# Fitting a minibinder to a charged and greasy site on a DUF2147 protein

An exposed leucine favors being buried, while a charged side chain is costly to remove from water without a partner. The site on this DUF2147 domain-containing protein from Hyphomicrobiales posed both problems, with a leucine-bearing loop beside strands carrying arginine, lysine and tyrosine. Nothing was measured: all structures and outcomes here were computed predictions.

Target sequence: MTTTLSMGAGRTGLAALAALLILGAGPASADPAGQWTTPKARVKISDCGGGLCATVIALNEPNDADGQPKVDRNNPDKAKQNRPIIGLSILTGMKPSGDQWLGRIYNPEDGRTYKAYVTEQGGALKVQGCALGGLVCKTQVWKRG

Starting 77-residue binder: DFRKEFAKFVVRLKKNGKSEEQIAEKARIFVEKRAEETGDPEEARAMRAALEQFLRDLPEMAPYLAQYSEEDVDKFQ

The two are predicted to dock like this:
Amino acid sequence: MTTTLSMGAGRTGLAALAALLILGAGPASADPAGQWTTPKARVKISDCGGGLCATVIALNEPNDADGQPKVDRNNPDKAKQNRPIIGLSILTGMKPSGDQWLGRIYNPEDGRTYKAYVTEQGGALKVQGCALGGLVCKTQVWKRG
Amino acid sequence: DFRKEFAKFVVRLKKNGKSEEQIAEKARIFVEKRAEETGDPEEARAMRAALEQFLRDLPEMAPYLAQYSEEDVDKFQ
């Protein structure tokens, strides 16, 4: 029976990487455009009229239990209940306010619109949706990609 | 829990047909009474800050108040 004891030599040959720190050009915190992964979806954020727009581009679970593409069935407006969730615009009225973006976010899972506070922090977006004028809130972290 | 009490109060006002102006007026009274009663200056400050945020957002968010019930408020963690 072969027993091998391996005492690894110290791995101290770490190459000094003179990393060019690619600092984001200008105000990196002011450019949330691009694709973002949420807990249940992927979203594309774009500039729209000086504010933010966001469109659902993918869902982790794109089909309902019957195998049909998910639709906006919980929307309080009956005329909107058959629209696909993929392609849906979920941010409205987003405008800069100090170091944040403020507006509204629509959640198709419950058909409700929340006051939205969006802050860029460490390359991620902190997205807070608040009910009842900010009296109760939930927070998500969206990661770029 | 002050925030949940305040939220339920607002939901009741909306359910009873109060206007945006009436909601704002009654919210001020609701909060100021409790801020005066608490005896803790930091709690009173937090209550008044919640009022100011609510009032600031109310013109935009008033149309969405009808989408909540008191039961919904209890479900928020």

Residues numbered above 100 belong to the target, and all mutations were in the binder. The binder's first helix initially met the target loop through Phe6 and Ala7 on Leu135 and Val11 on Leu132. Its third helix faced Arg104, Lys115 and Tyr117, and its tail placed Phe76 on Ala131 and Val136. Each design was built on and compared with the best so far, called the template.

## F6W and D57Q

The interaction made by the F6W, D57Q variant was predicted to lose strength against the starting template. In the first helix, Trp6 covered Leu135 as Phe6 had. In the third, Gln57 kept the hydrogen bond to Tyr117 but left Lys115 for Gly133. Removing a negative charge beside a lysine was a plausible cost, though the tryptophan may have contributed.

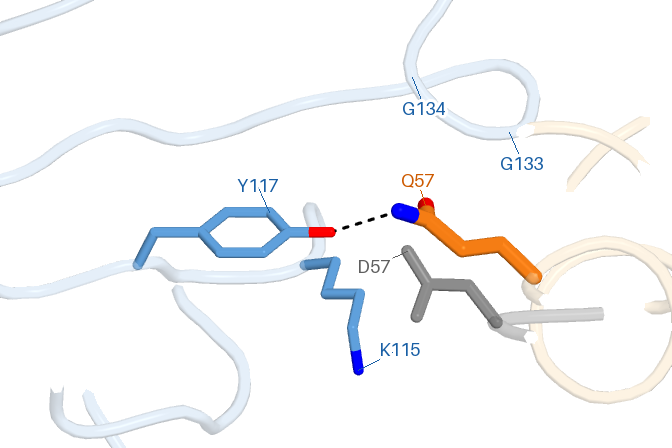
D57Q near Lys115, Tyr117 and Gly133, with the old side chain gray, the new one orange and target residues blue. These views use one predicted model apiece and draw its polar contacts as dashes; the discussion ignores those that don't recur across predictions.

## M61E and Q67D

After M61E and Q67D, the binder was predicted to bind more tightly. In the third helix, Met61 had lain against Arg104, Tyr114 and Lys115, whereas Glu61 formed a salt bridge with Arg104. Asp67 kept the backbone hydrogen bond to Arg112 but lost the glutamine's other contacts. Elsewhere, binder Phe76 reached Cys137, and Glu60 gave up its salt bridge to Lys115. The added acids probably suited this basic surface, and both entered the template.

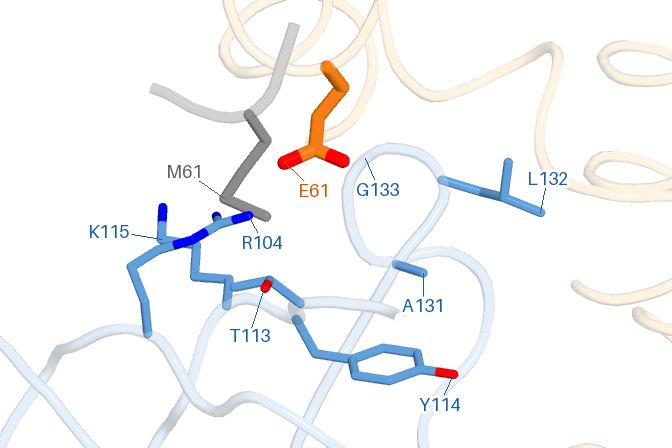
M61E beside target Arg104, Tyr114 and Lys115.

## F6L and F76L

With F6L and F76L, binding was expected to be compromised. Leu6 still rested on Leu135. The tail changed more: the template's Phe76 spanned Tyr114, Val136, Cys137 and Lys138, but Leu76 held only Val136. Leucine seemed too small to replace a broad, flat ring.

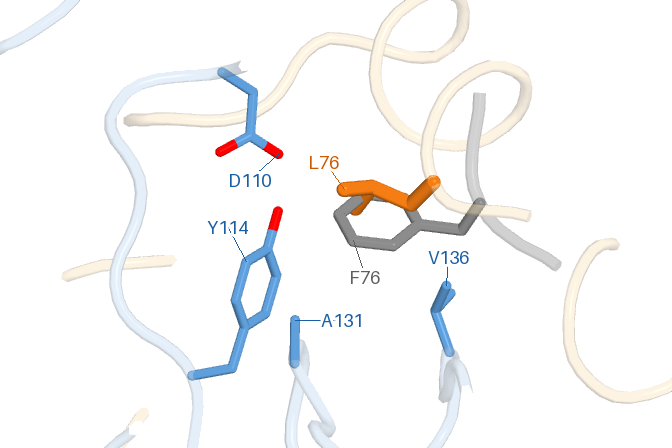
F76L near target Tyr114 and Val136, with the old binder superimposed on the new pose.

## D67Q and F76L

The predicted outcome of D67Q and F76L for target engagement was a loss. Restoring glutamine at position 67 left only a glancing contact with Arg112, without the backbone hydrogen bond. Leu76 reached Tyr114 and Val136 but missed Cys137 and Lys138. Two designs predicted to be weaker now shared F76L, which cast suspicion on it without isolating it.

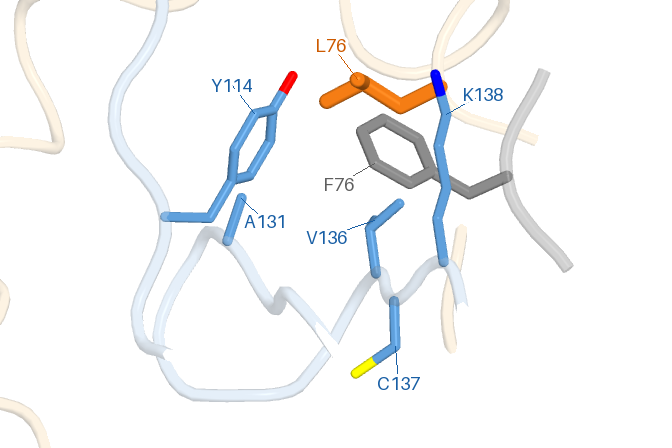
F76L among target Tyr114, Val136, Cys137 and Lys138.

## V73W and F76M

The modelled interaction of the V73W, F76M variant was far weaker than the template's. No reliable pose emerged, so the new contacts could not be read. Val73, in the fourth helix, had only grazed Leu132 and Val136. Tryptophan may have overfilled that space just as methionine removed the neighboring ring.

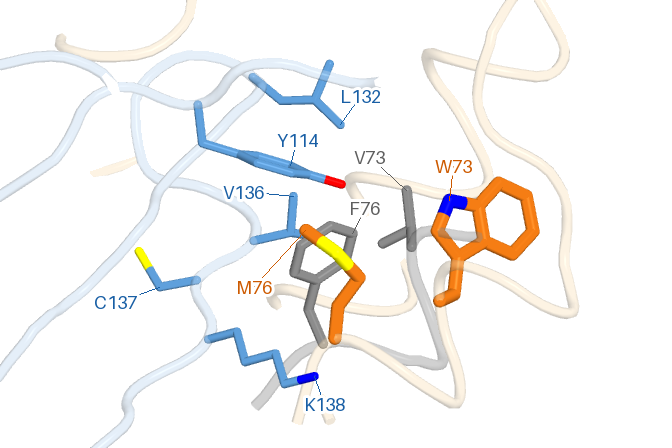
V73W and F76M with target Tyr114, Leu132 and Val136.

## A50Y, Q53N and F54S

After A50Y, Q53N and F54S, the binder was predicted to bind much more loosely, and its placement was uncertain. Of these third-helix residues, Ala50 and Gln53 had hardly touched the target, while Phe54 had covered Leu132 and Leu135. A small, polar serine would shield those leucines poorly, although crowding by Tyr50 was also possible.

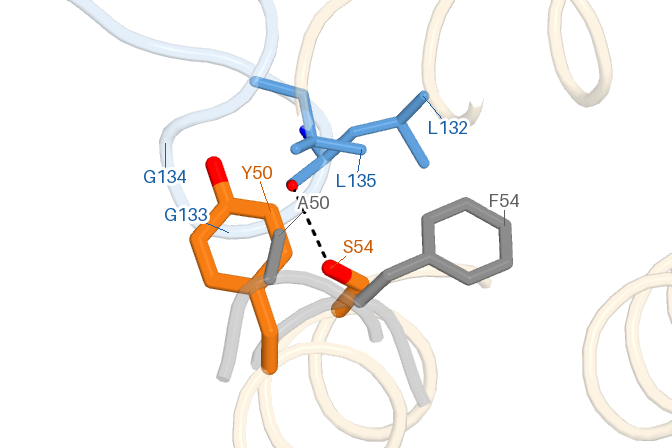
F54S and A50Y by the target loop from Leu132 to Leu135.

## R3T and F76Y

If R3T and F76Y were made, binding would be expected to be severely compromised. Arg3, in the first helix, had hydrogen-bonded to the Gly134 backbone, whereas Thr3 leaned on Leu135. Tyr76 gained a hydrogen bond to Tyr114 and retained most of the ring's packing, except on Cys137. These modest changes did not readily explain so large a drop.

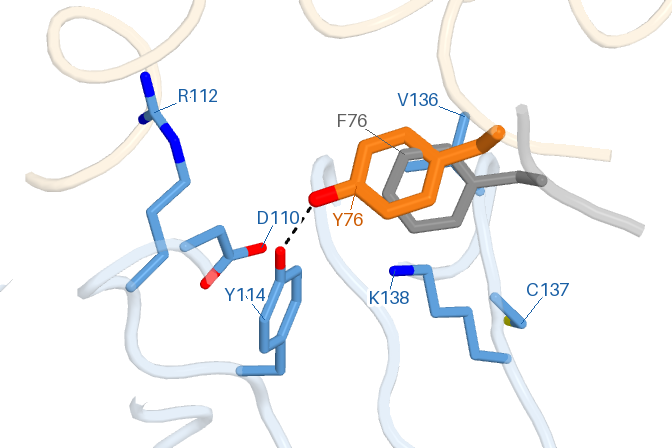
F76Y near target Tyr114, Val136, Cys137 and Lys138.

## R3M, D57Q and F76Q

R3M, D57Q and F76Q brought a predicted loss of engagement. Met3 lacked the hydrogen bond to Gly134, and Gln57 exchanged the template's salt bridge with Lys115 for contact with Leu132. Gln76 hydrogen-bonded to the backbone of Leu135 and Cys137 but left Tyr114 and Lys138. The binder shifted, with Asp67 and Tyr68 releasing Arg112. The new polar contacts apparently did not repay these losses.

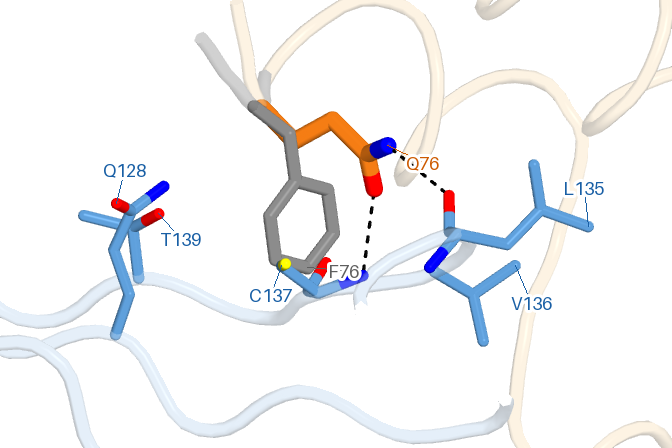
F76Q near target Leu135, Val136 and Cys137, with the old binder superimposed on the new pose.

## A7S and L65W

The A7S, L65W variant was predicted to interact far more weakly than the template. Ser7 stayed on Leu135 and Trp65, in the third helix, on Leu132, but binder Tyr68 lost Leu132 and Phe76 lost Cys137. The bulky tryptophan may have displaced its neighbors, and a serine hydroxyl is a poor match for leucine.

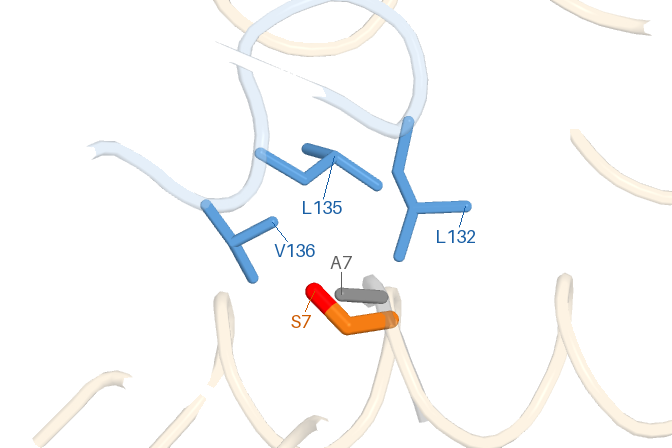
A7S beside target Leu132, Leu135 and Val136.

## A7V, V10A and Q53R

After A7V, V10A and Q53R, the binder was expected to bind more loosely. Val7 added Val136 to its contact with Leu135, while Ala10 lost the valine's slight touch on that leucine. Arg53 hydrogen-bonded to the Gly133 backbone. However, binder Val11 left Leu132, Asp67 lost its hydrogen bond to Arg112, and Arg56 came close to the like-charged Lys115. Local gains seemed to come at the expense of the wider fit.

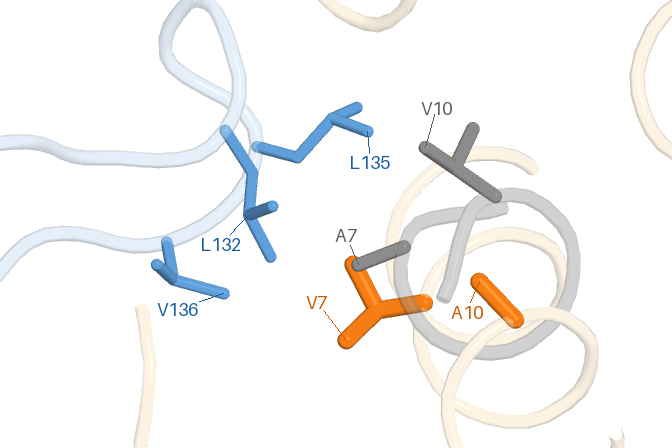
A7V and V10A near target Leu132, Leu135 and Val136.

## A50R and E61K

With A50R and E61K, binding was predicted to suffer badly. The model could not place the binder with confidence. Lys61 put a positive charge where glutamate had paired with Arg104, making repulsion a reasonable explanation. Arg50 also added charge and bulk where alanine had skimmed Leu135.

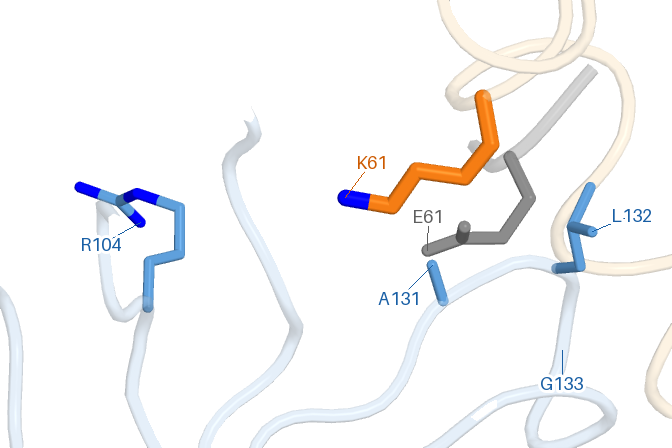
E61K with target Arg104, Leu132 and Gly133.

## F6L and V73I

The predicted outcome of F6L and V73I was improved engagement. Leu6 preserved the contact with Leu135, and Ile73, a little longer than valine, settled against Leu132. Binder Glu61 also reached Leu132, while Leu65 left it. Isoleucine may have filled a small gap, though it was not tried alone. Both mutations joined the template, and the tolerance of Leu6 here suggested that F76L lay behind the earlier loss with F6L and F76L.

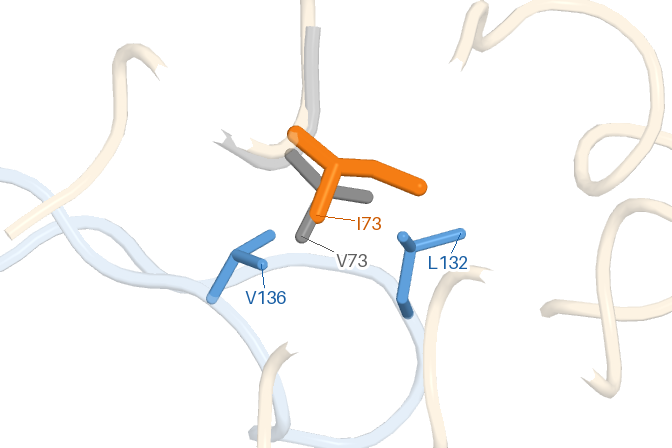
V73I beside target Leu132 and Val136.

## K14R, N16K and Q77D

The interaction of the K14R, N16K, Q77D variant gained predicted strength over the template. Positions 14 and 16, in the first helix, had no lasting target contact before or after. At the binder's tip, Asp77 kept the backbone-to-backbone hydrogen bond with Cys137, added packing on Cys137 and Lys138, and hydrogen-bonded to the Thr139 backbone. A better-secured tail was the most visible explanation, though indirect effects of the other mutations remained possible. All three were carried forward.

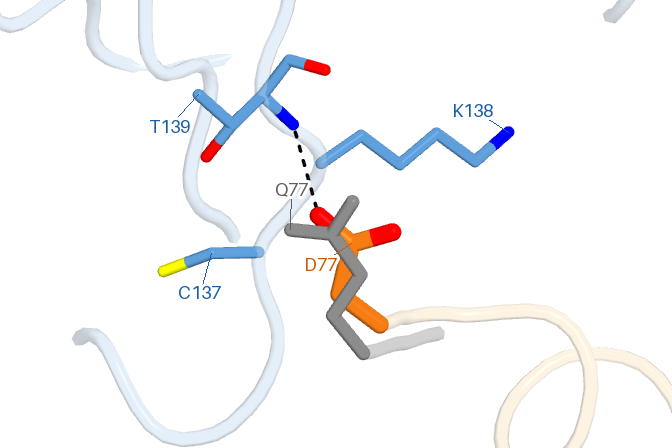
Q77D along target Cys137, Lys138 and Thr139.

## V10I and F76M

After V10I and F76M, the binder was predicted to bind much more loosely. Ile10 only brushed Leu135, as valine had. Met76 retained Tyr114, Val136 and Lys138 but lost Cys137, and neighboring Asp77 lost its newly acquired contacts. The rigid ring may have helped position the tail in a way that flexible methionine could not.

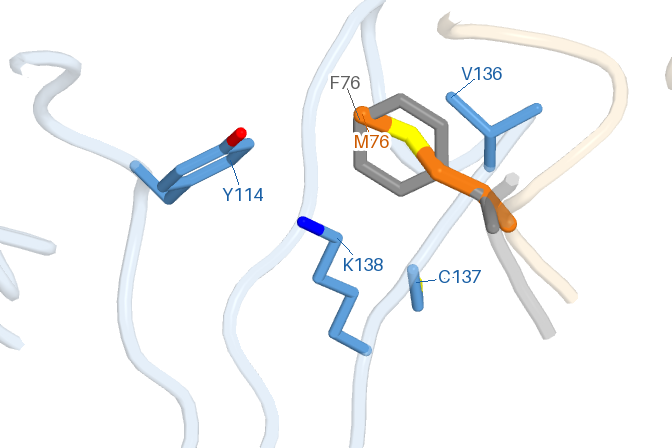
F76M among target Tyr114, Val136, Cys137 and Lys138.

## E61Q, D67Y and F76L

If E61Q, D67Y and F76L were made, binding would be expected to weaken greatly. Gln61 drew back from Leu132 and Gly133, where the glutamate now sat. Tyr67 kept the backbone hydrogen bond to Arg112 and touched the target's Pro76, while the binder's Leu76 held only Val136. Losing two acids may have compounded the reduced packing of the tail.

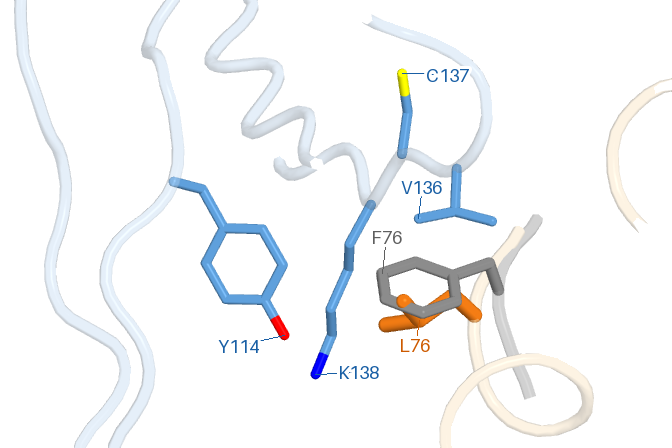
F76L with target Tyr114, Val136, Cys137 and Lys138.

## A50S and Q53N

A50S and Q53N left predicted engagement about the same. Ser50 grazed Leu135 as alanine had, and the shorter Asn53 eased away from Gly133. Binder Leu65 regained Leu132, while Arg3 lost its hydrogen bond to Gly134 and Glu61 left Gly133. These peripheral positions seemed tolerant of small changes, and the template stayed as it was.

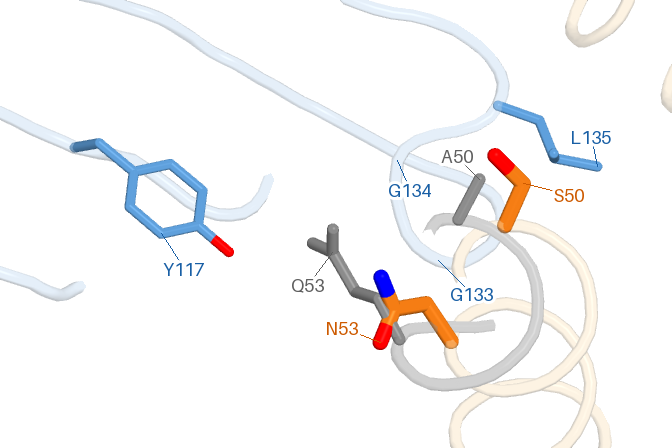
Q53N and A50S near target Tyr117, Gly133 and Leu135.

## What the target wanted from a binder

The best design combined F6L, K14R, N16K, M61E, Q67D, V73I and Q77D. It was predicted to bind far better than the start, with a confidently modelled interface.

Final sequence: DFRKELAKFVVRLRKKGKSEEQIAEKARIFVEKRAEETGDPEEARAMRAALEQFLRDLPEEAPYLADYSEEDIDKFD

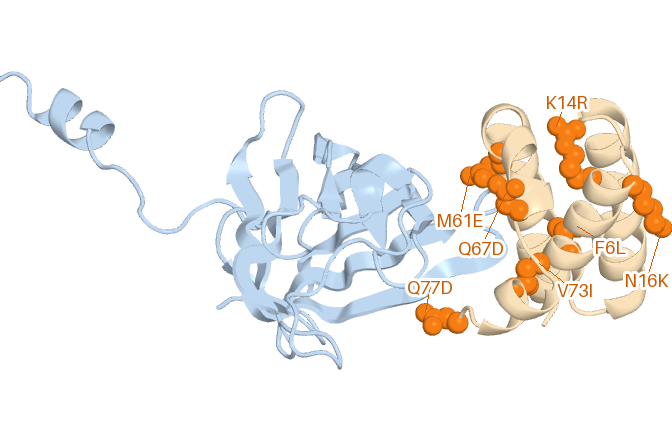
The final complex, with the target pale blue, the binder pale orange and side chains that differ from the start as orange spheres.

The predictions favored nonpolar cover for the target loop: binder Leu6, Ala7 and Phe54 on Leu135, and Tyr68 and Ile73 on Leu132, with Arg3 hydrogen-bonding to the Gly134 backbone. They favored acids facing the basic strands, where Asp57 paired with Lys115, Glu60 with Arg104 and Asp72 with Arg112. Glu61 and Asp67 were part of the preferred set, although neither ended in a salt bridge. In the tail, they favored phenylalanine at position 76 across Tyr114, Val136, Cys137 and Lys138, followed by aspartate at 77.

Every design that replaced Phe76 was predicted to be weaker, though each carried other mutations too. With the same caveat, the predictions argued against tryptophan at 65 or 73, serine at 7 or 54, and neutralizing or reversing the acids that faced the target.